# Editing a nanobody against ribosomal protein uL22

The target is uL22, a protein of the large ribosomal subunit, from the Terrabacteria group. The sequence used here may cover just one domain.

Target sequence: MEVKAIIKGVRISPIKLRLTADMIRGKSVSEAKNIVNNYNSKPARIIKKALDSVVANAVNNNKLDENKLYVKEVRIDMGQVLKRRVPGSRGSIDKNDHRTSHVVIVVDEK

The site is mostly helical. Hydrophobic Ile15, Leu19, Met23 and Ile35 sit among charged and polar neighbours such as Lys16, Asp22 and Asn38, while loops contribute Lys27, Tyr39, Asn40 and Ser41. The binder is a 113-residue nanobody, numbered sequentially rather than by an antibody scheme.

Starting nanobody: QVQLQESGGGLVQAGGSLRLSCAASGNLSLINVVGWYRQAPGKEREFVAAIFRNGLTVYADSVKGRFTISRDNAKNTVYLQMNSLKPEDTAVYYCASTESDYWGQGTQVTVSS

Structure prediction before any mutation:
Amino acid sequence: MEVKAIIKGVRISPIKLRLTADMIRGKSVSEAKNIVNNYNSKPARIIKKALDSVVANAVNNNKLDENKLYVKEVRIDMGQVLKRRVPGSRGSIDKNDHRTSHVVIVVDEK
Amino acid sequence: QVQLQESGGGLVQAGGSLRLSCAASGNLSLINVVGWYRQAPGKEREFVAAIFRNGLTVYADSVKGRFTISRDNAKNTVYLQMNSLKPEDTAVYYCASTESDYWGQGTQVTVSS
């Protein structure tokens, strides 16, 4: 049984999240937790939040066994670009824009 | 902002070995995670291996046991030792960190049968 969580609109670019997401894809939940807890950074905290949310849903709401769960998918989607509100600023993405991301995480029983 | 430069690629026979280097322009000891990716022609870029500042390593299943990632903070360099190379390891190899905004040019690895 697949269980999914989405964290929308996180204020970090997809590129900065990608390495952490790639490391946990396909791992058991236990292994994935060890990975995201191994360092304290904004990308790790965001991925940990998503992982904790989907595991809690799987265990508490769907009665699944945490020991059988694995990370089936982690997808980092580009979210809304937050434009800086300063006089004269407008238009396309540039280095002063704040990229946002959506984190999609799916767990399943193995 | 730390920039990473890949090097060490080349042509090698199947079963051979090669060591890739990822040189950091700044202080590598301040970077939490550095990883390697690879991309074969017509395929998506895939994760290969990563190393944390504290020495923990993570490997893709396809390379586990054959590749070893290491870091030398004194030389500001992360290495990927590739042993028992196979033709399917042929790709452009890229390094990246949790601070990377862009991919570099990569280094070509070609494994002949």

At the start, the binder's Val33, Tyr37, Phe47, Ala50, Phe52 and Val58 together cover the target's Leu19 and Met23. Its Tyr37 and Asn54 hydrogen-bond to target Asp22 and Asn38 respectively, and its Asp101 forms a salt bridge with target Lys16.

All structures and binding outcomes here are computed, not measured. Each variant is made from, and compared with, the best design so far, called the parent. Edits always refer to nanobody residues.

## 1. Asn32→Leu and Val58→Tyr

With Asn32→Leu in CDR1 and Val58→Tyr in CDR2, predicted affinity falls. Leu32 keeps the contact with target Tyr39 and adds Ser41. Tyr58 still lies against target Met23 and Ile35 and gains a hydrogen bond to Asn38, but the binder's Asn54 loses its own bond to that residue. The larger ring may simply displace a useful partner, though neither edit is tested separately. Both are dropped.

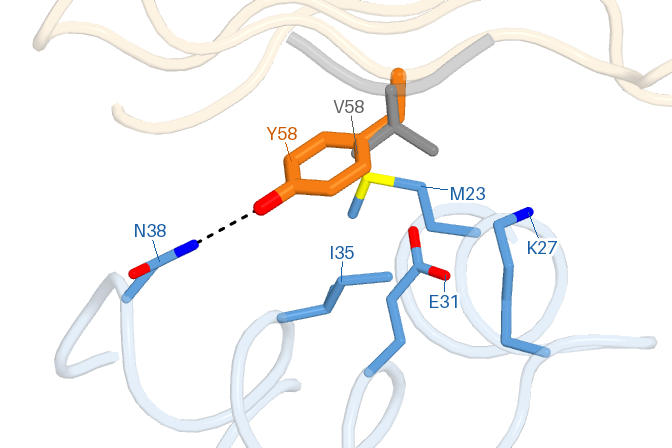
Val58→Tyr, with the old side chain in gray, the new one in orange, and target residues including Met23, Ile35 and Asn38 in blue. Only one of the repeated predictions is pictured each time, with dashes for its possible hydrogen bonds; a bond that most other predictions lack is treated as absent in the text.

## 2. Asn32→Tyr

Asn32→Tyr leaves predicted binding about the same. Tyr32 meets target Tyr39, as asparagine does, and also reaches Ser41. Elsewhere, the binder's Tyr102 gains a hydrogen bond to target Arg99. The added contacts bring no clear benefit, so the parent stays.

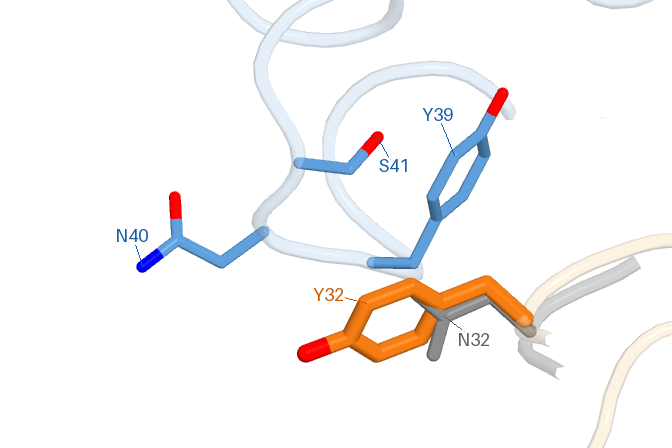
Asn32→Tyr beside target Tyr39, Asn40 and Ser41.

## 3. Asn32→Glu and Thr98→Ala

Pairing Asn32→Glu with Thr98→Ala in CDR3 is predicted to strengthen binding. Glu32 preserves the contact with target Tyr39. Thr98 also rested against that ring, whereas the smaller Ala98 only grazes target Lys16, Leu19 and Pro43. Trimming the threonine may let the surfaces settle together, or the acid may suit a basic target, but the contacts do not settle the question. Both edits enter the new parent.

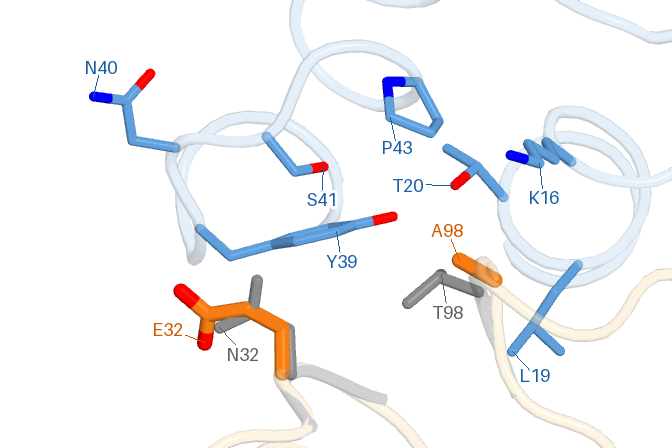
Thr98→Ala and Asn32→Glu, with target residues including Lys16, Leu19, Tyr39 and Pro43.

## 4. Glu32→Ser

After Glu32→Ser, predicted affinity is essentially unchanged. The short serine only brushes target Tyr39, where glutamate made fuller contact. Neither that contact nor the charge seems essential, which hints that Ala98 matters more in the previous gain. Glu32 stays.

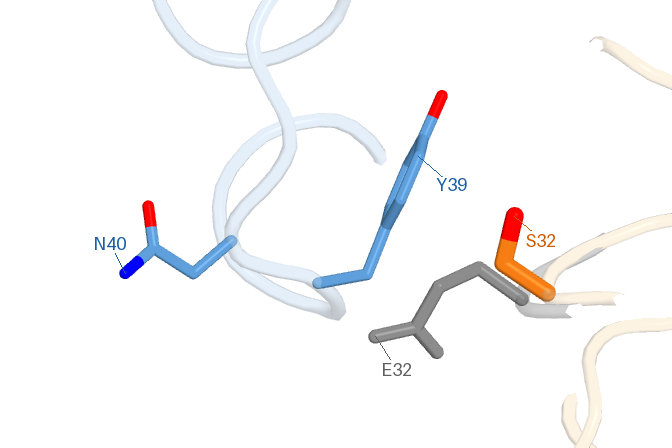
Glu32→Ser next to target Tyr39 and Asn40.

## 5. Ser100→Ile

Ser100→Ile, in CDR3, ranks about level with the parent. Serine lightly touches target Ile15, and isoleucine finds no stable partner at all. A hydrophobic side chain has little to offer unless it is buried, and the edit is set aside.

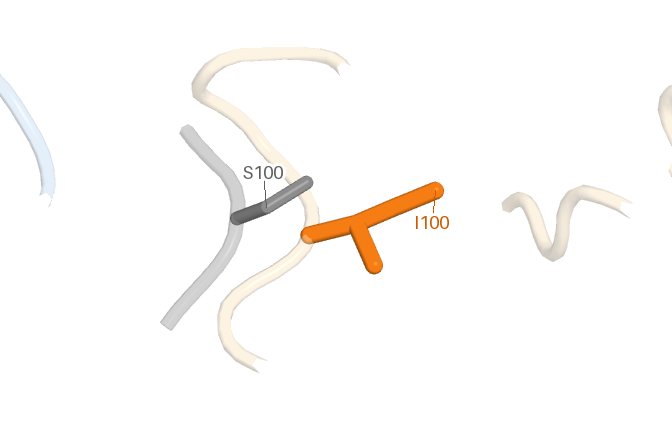
Ser100→Ile, with no target residue near enough to draw.

## 6. Glu32→Asp and Val34→Ile

The predicted effect of Glu32→Asp with Val34→Ile, both in CDR1, is neutral. The shorter acid trades contact with target Tyr39 for a light touch on Tyr39 and Ser41. Ile34 skims target Leu19 just as valine does. Both positions appear peripheral to the interface, and the parent is retained.

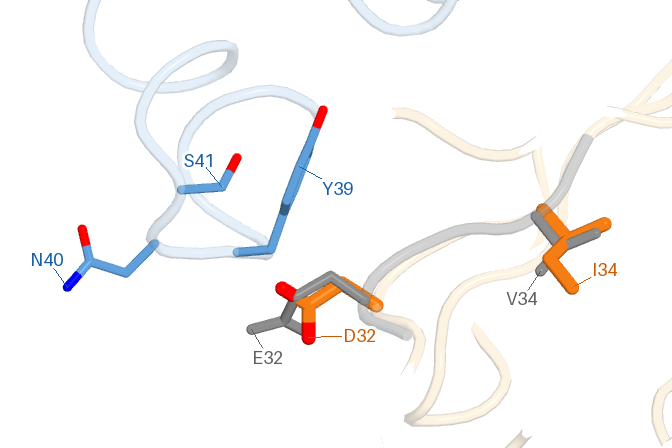
Glu32→Asp and Val34→Ile, with target Tyr39, Asn40 and Ser41.

## 7. Phe52→His and Tyr59→Arg

Predicted binding is weaker with Phe52→His and Tyr59→Arg in CDR2. Phenylalanine spans target Met23, Asn38 and Tyr39, but histidine keeps only Tyr39. The binder's Glu32 loses its contact with Tyr39, and Asn54 shifts its hydrogen bond from the side chain of target Asn38 to the backbone.

Position 59 goes from grazing target Lys27 to making a backbone hydrogen bond with it, and the binder's Asp61 gains a salt bridge to the same lysine. These gains may not repay putting a polar ring in a largely hydrophobic spot, though either edit could be responsible. Neither is kept.

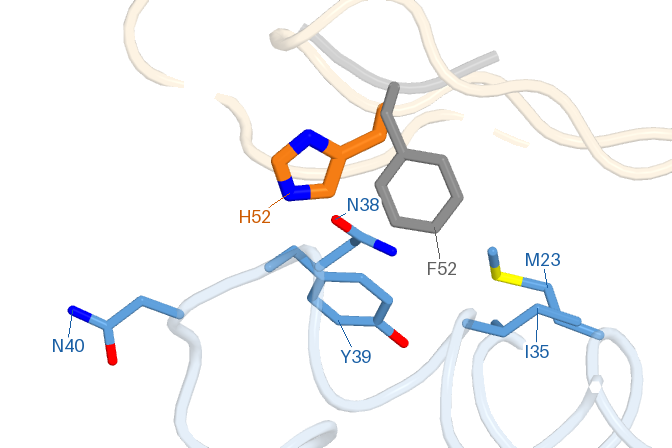
Phe52→His among target residues including Met23, Asn38 and Tyr39.

## 8. Ser100→Ala

Ser100→Ala makes no real difference to predicted affinity. The faint contact with target Ile15 disappears, as it does with isoleucine. Position 100 seems to contribute little whether its side chain is large or small, and serine remains.

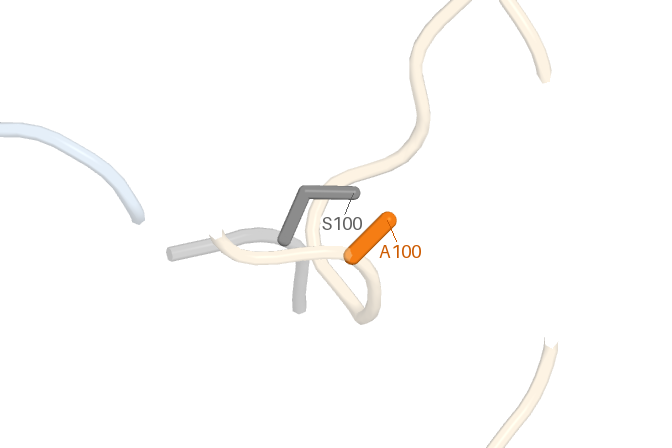
Ser100→Ala, with no target residue in drawing range.

## 9. Phe52→Ile

With Phe52→Ile, predicted affinity rises. Isoleucine gives up target Met23 but holds Asn38 and Tyr39. Its CDR2 neighbours gain contacts: Asn54 now nestles against target Asn38, and Leu56 reaches target Ile35. A plausible reading is that a compact aliphatic side chain stays hydrophobic while letting the loop fit more closely than the ring allows. This variant becomes the parent.

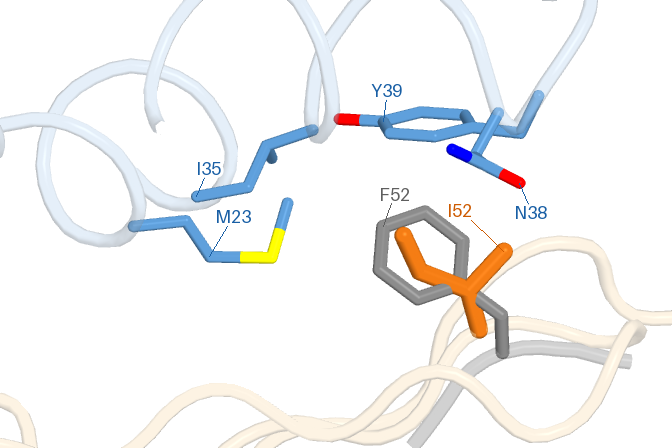
Phe52→Ile facing target Met23, Ile35, Asn38 and Tyr39.

## 10. Glu99→Asp

Shortening a CDR3 acid with Glu99→Asp leaves predicted binding where it was. Neither side chain has a lasting contact with the target. The binder's Asn54 loses its snug fit against target Asn38 without evident cost, so that contact alone probably does not explain the previous gain. The edit is not kept.

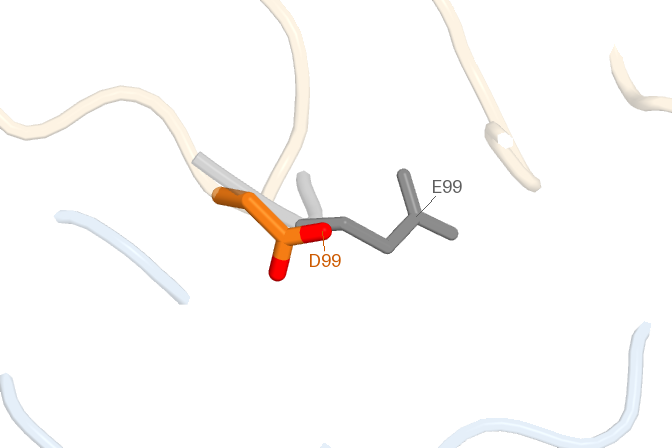
Glu99→Asp, with no target residue close enough to show.

## 11. Gly35→Tyr and Ala98→Glu

Gly35→Tyr in CDR1, together with Ala98→Glu, ranks worse. Glycine hardly reaches target Leu19, while tyrosine presses against Leu19 and Met23. However, the binder's Val33 and Phe47 both lose Leu19, with Val33 picking up Tyr39, and Asn54 fits less closely against target Asn38. Glu98 only grazes target Lys16, forming no salt bridge, and loses alanine's light touch on Leu19.

The space above Gly35 may be room that Leu19 needs, although the new acid could also be costly. Both edits are discarded.

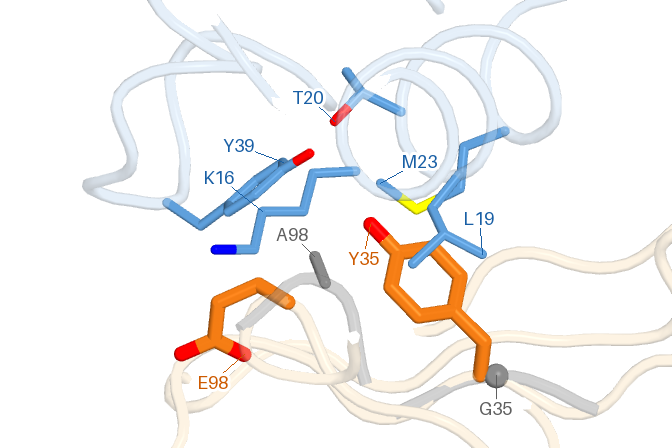
Gly35→Tyr and Ala98→Glu, with target residues including Lys16, Leu19 and Met23.

## 12. Val58→Asp

Val58→Asp is predicted to weaken binding. Valine bridges target Met23 and Ile35; aspartate keeps Met23, loses Ile35 and forms a salt bridge with Lys27. The binder's Leu56 also loses Ile35, Asn54 loosens against Asn38, and the backbone hydrogen bond between binder Tyr59 and Lys27 disappears.

New contacts from the binder's Val33 to Tyr39 and Ile52 to Met23 do not compensate. The likely problem is a charge, which is costly to strip of water, sitting on a hydrophobic patch. Valine stays.

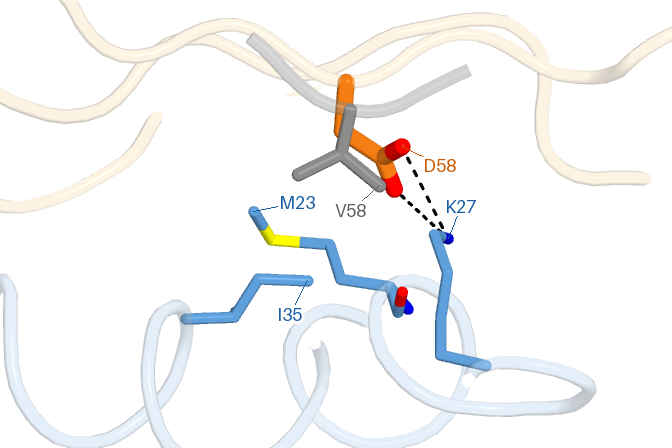
Val58→Asp beside target Met23, Lys27 and Ile35.

## 13. Gly35→Asp and Asn54→Ser

Predicted affinity falls sharply with Gly35→Asp and Asn54→Ser. Asp35 puts a carboxylate against target Leu19, and the binder's Val33 and Phe47 again lose that leucine. Ser54 keeps a hydrogen bond to target Asn38 but not asparagine's broader contact, while the binder's Glu32 gains a bond to the backbone of target Asn40.

Two very different replacements for Gly35 now coincide with the same disruption around Leu19. That suggests crowding, perhaps aggravated here by charge, though neither is tested alone. The parent stands.

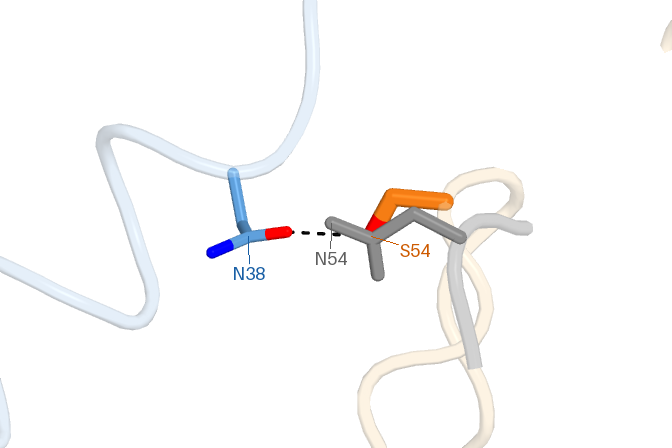
Asn54→Ser next to target Asn38.

## 14. Val33→Trp and Tyr59→His

Val33→Trp in CDR1, combined with Tyr59→His, has a strongly negative predicted effect. Tryptophan keeps valine's contacts with target Leu19 and Met23 and adds Tyr39, but the binder's Ile52 loses target Asn38. His59 preserves the backbone hydrogen bond to target Lys27, and the binder's Asp61 gains a salt bridge there.

An oversized ring at the centre of the interface is a plausible cause. Still, both variants that replace Tyr59 rank worse, so that edit may contribute. Neither is carried forward.

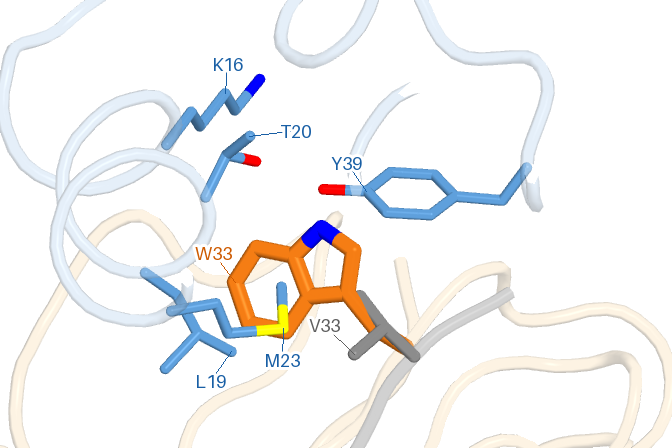
Val33→Trp among target residues including Leu19, Met23 and Tyr39.

## 15. Val58→Ile and Asp101→Glu

With Val58→Ile and the CDR3 edit Asp101→Glu, predicted binding holds steady. Ile58 covers target Met23 and Ile35 as valine does, consistent with a preference for aliphatic side chains here. In this parent, Asp101 only skims target Ser13, Ile15 and Lys16. The longer glutamate reaches Lys16 and restores the salt bridge, yet the variant gains nothing overall and is not adopted.

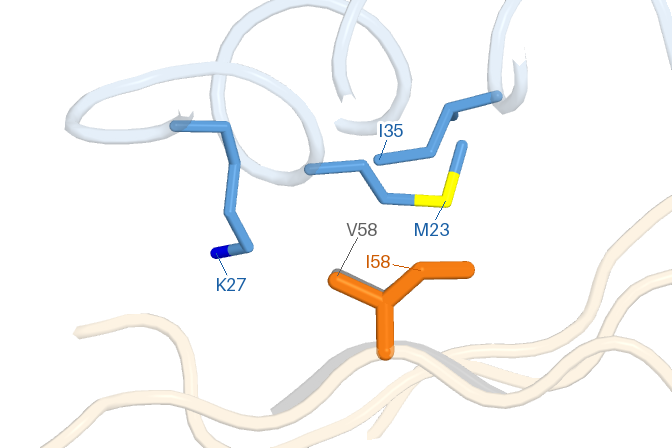
Val58→Ile beside target Met23, Lys27 and Ile35.

## 16. Ile52→Leu and Leu56→Met

Ile52→Leu plus Leu56→Met, both in CDR2, ranks alongside the parent. Leu52 holds target Asn38 and Tyr39 and regains Met23. Met56 keeps target Ile35 and Asn38 and extends to Asn34, while the binder's Asn54 sits less snugly against Asn38. The loop seems to tolerate similar hydrophobic side chains, but their wider reach adds no clear advantage. The parent is unchanged.

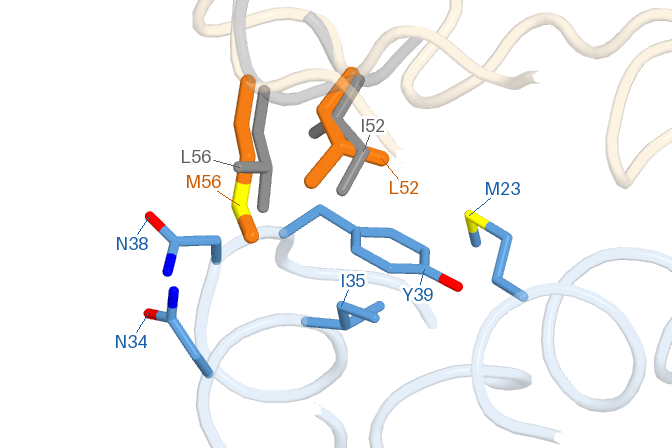
Ile52→Leu and Leu56→Met, with target Met23, Asn34, Ile35, Asn38 and Tyr39.

## 17. Glu99→Asp and Asp101→Ser

Predicted binding is stronger with Glu99→Asp and Asp101→Ser. Asp99 now brushes target Lys16, where glutamate had no stable contact. Ser101 keeps only a faint touch on target Ile15, giving up Ser13 and Lys16, and the binder's Asn54 again loosens against target Asn38.

Because Glu99→Asp alone is neutral on this same parent, the gain points to Ser101, by itself or in concert with Asp99. These slight contacts do not explain it. Both edits are kept.

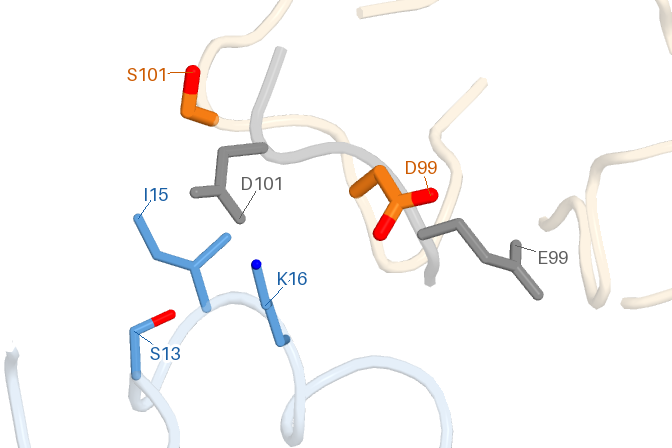
Asp101→Ser and Glu99→Asp near target Ser13, Ile15 and Lys16.

## What this target wants from a binder

Variant 17 is the best design overall. It carries Asn32→Glu, Phe52→Ile, Thr98→Ala, Glu99→Asp and Asp101→Ser, and it ranks far better than the start, with a confidently predicted interface.

Final nanobody: QVQLQESGGGLVQAGGSLRLSCAASGNLSLIEVVGWYRQAPGKEREFVAAIIRNGLTVYADSVKGRFTISRDNAKNTVYLQMNSLKPEDTAVYYCASADSSYWGQGTQVTVSS

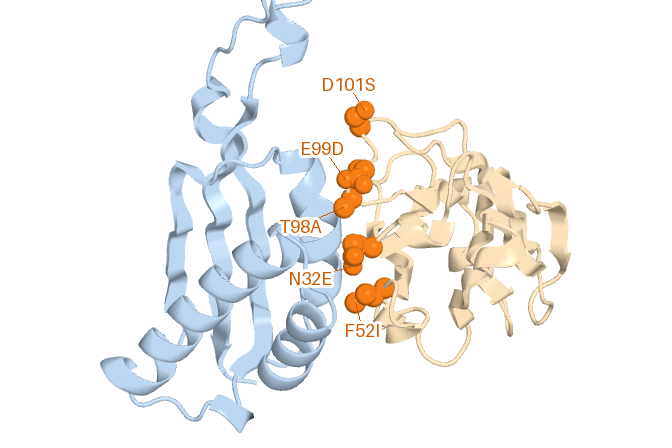
The final complex, with the target in pale blue, the binder in pale orange and the side chains that differ from the start as orange spheres.

The predictions favor a close-fitting hydrophobic face over the target's Leu19, Met23 and Ile35. The binder's Val33, Ala50 and Val58 supply small side chains, and Gly35 appears to leave necessary room. Framework residues Tyr37 and Phe47, never varied, supply aromatic cover, with Tyr37 hydrogen-bonding to target Asp22.

Around target Asn38 and Tyr39, the predictions favor a medium-sized aliphatic residue at binder position 52 and a hydrophobic one at 56. Asn54 hydrogen-bonds to both the side chain and backbone of Asn38, and Tyr59 makes a backbone hydrogen bond with target Lys27. In CDR3, the best design has small residues at 98 and 101, while positions 32 and 100 tolerate varied chemistry.

The predictions argue against a charge at 58 and, less directly because those edits come in pairs, against bulky rings at 33, 35 or 58, an acid at 35 and a polar ring at 52. No variant that adds a salt bridge to target Lys16 or Lys27 ranks better, so such a bridge appears not to be worth disturbing the hydrophobic fit.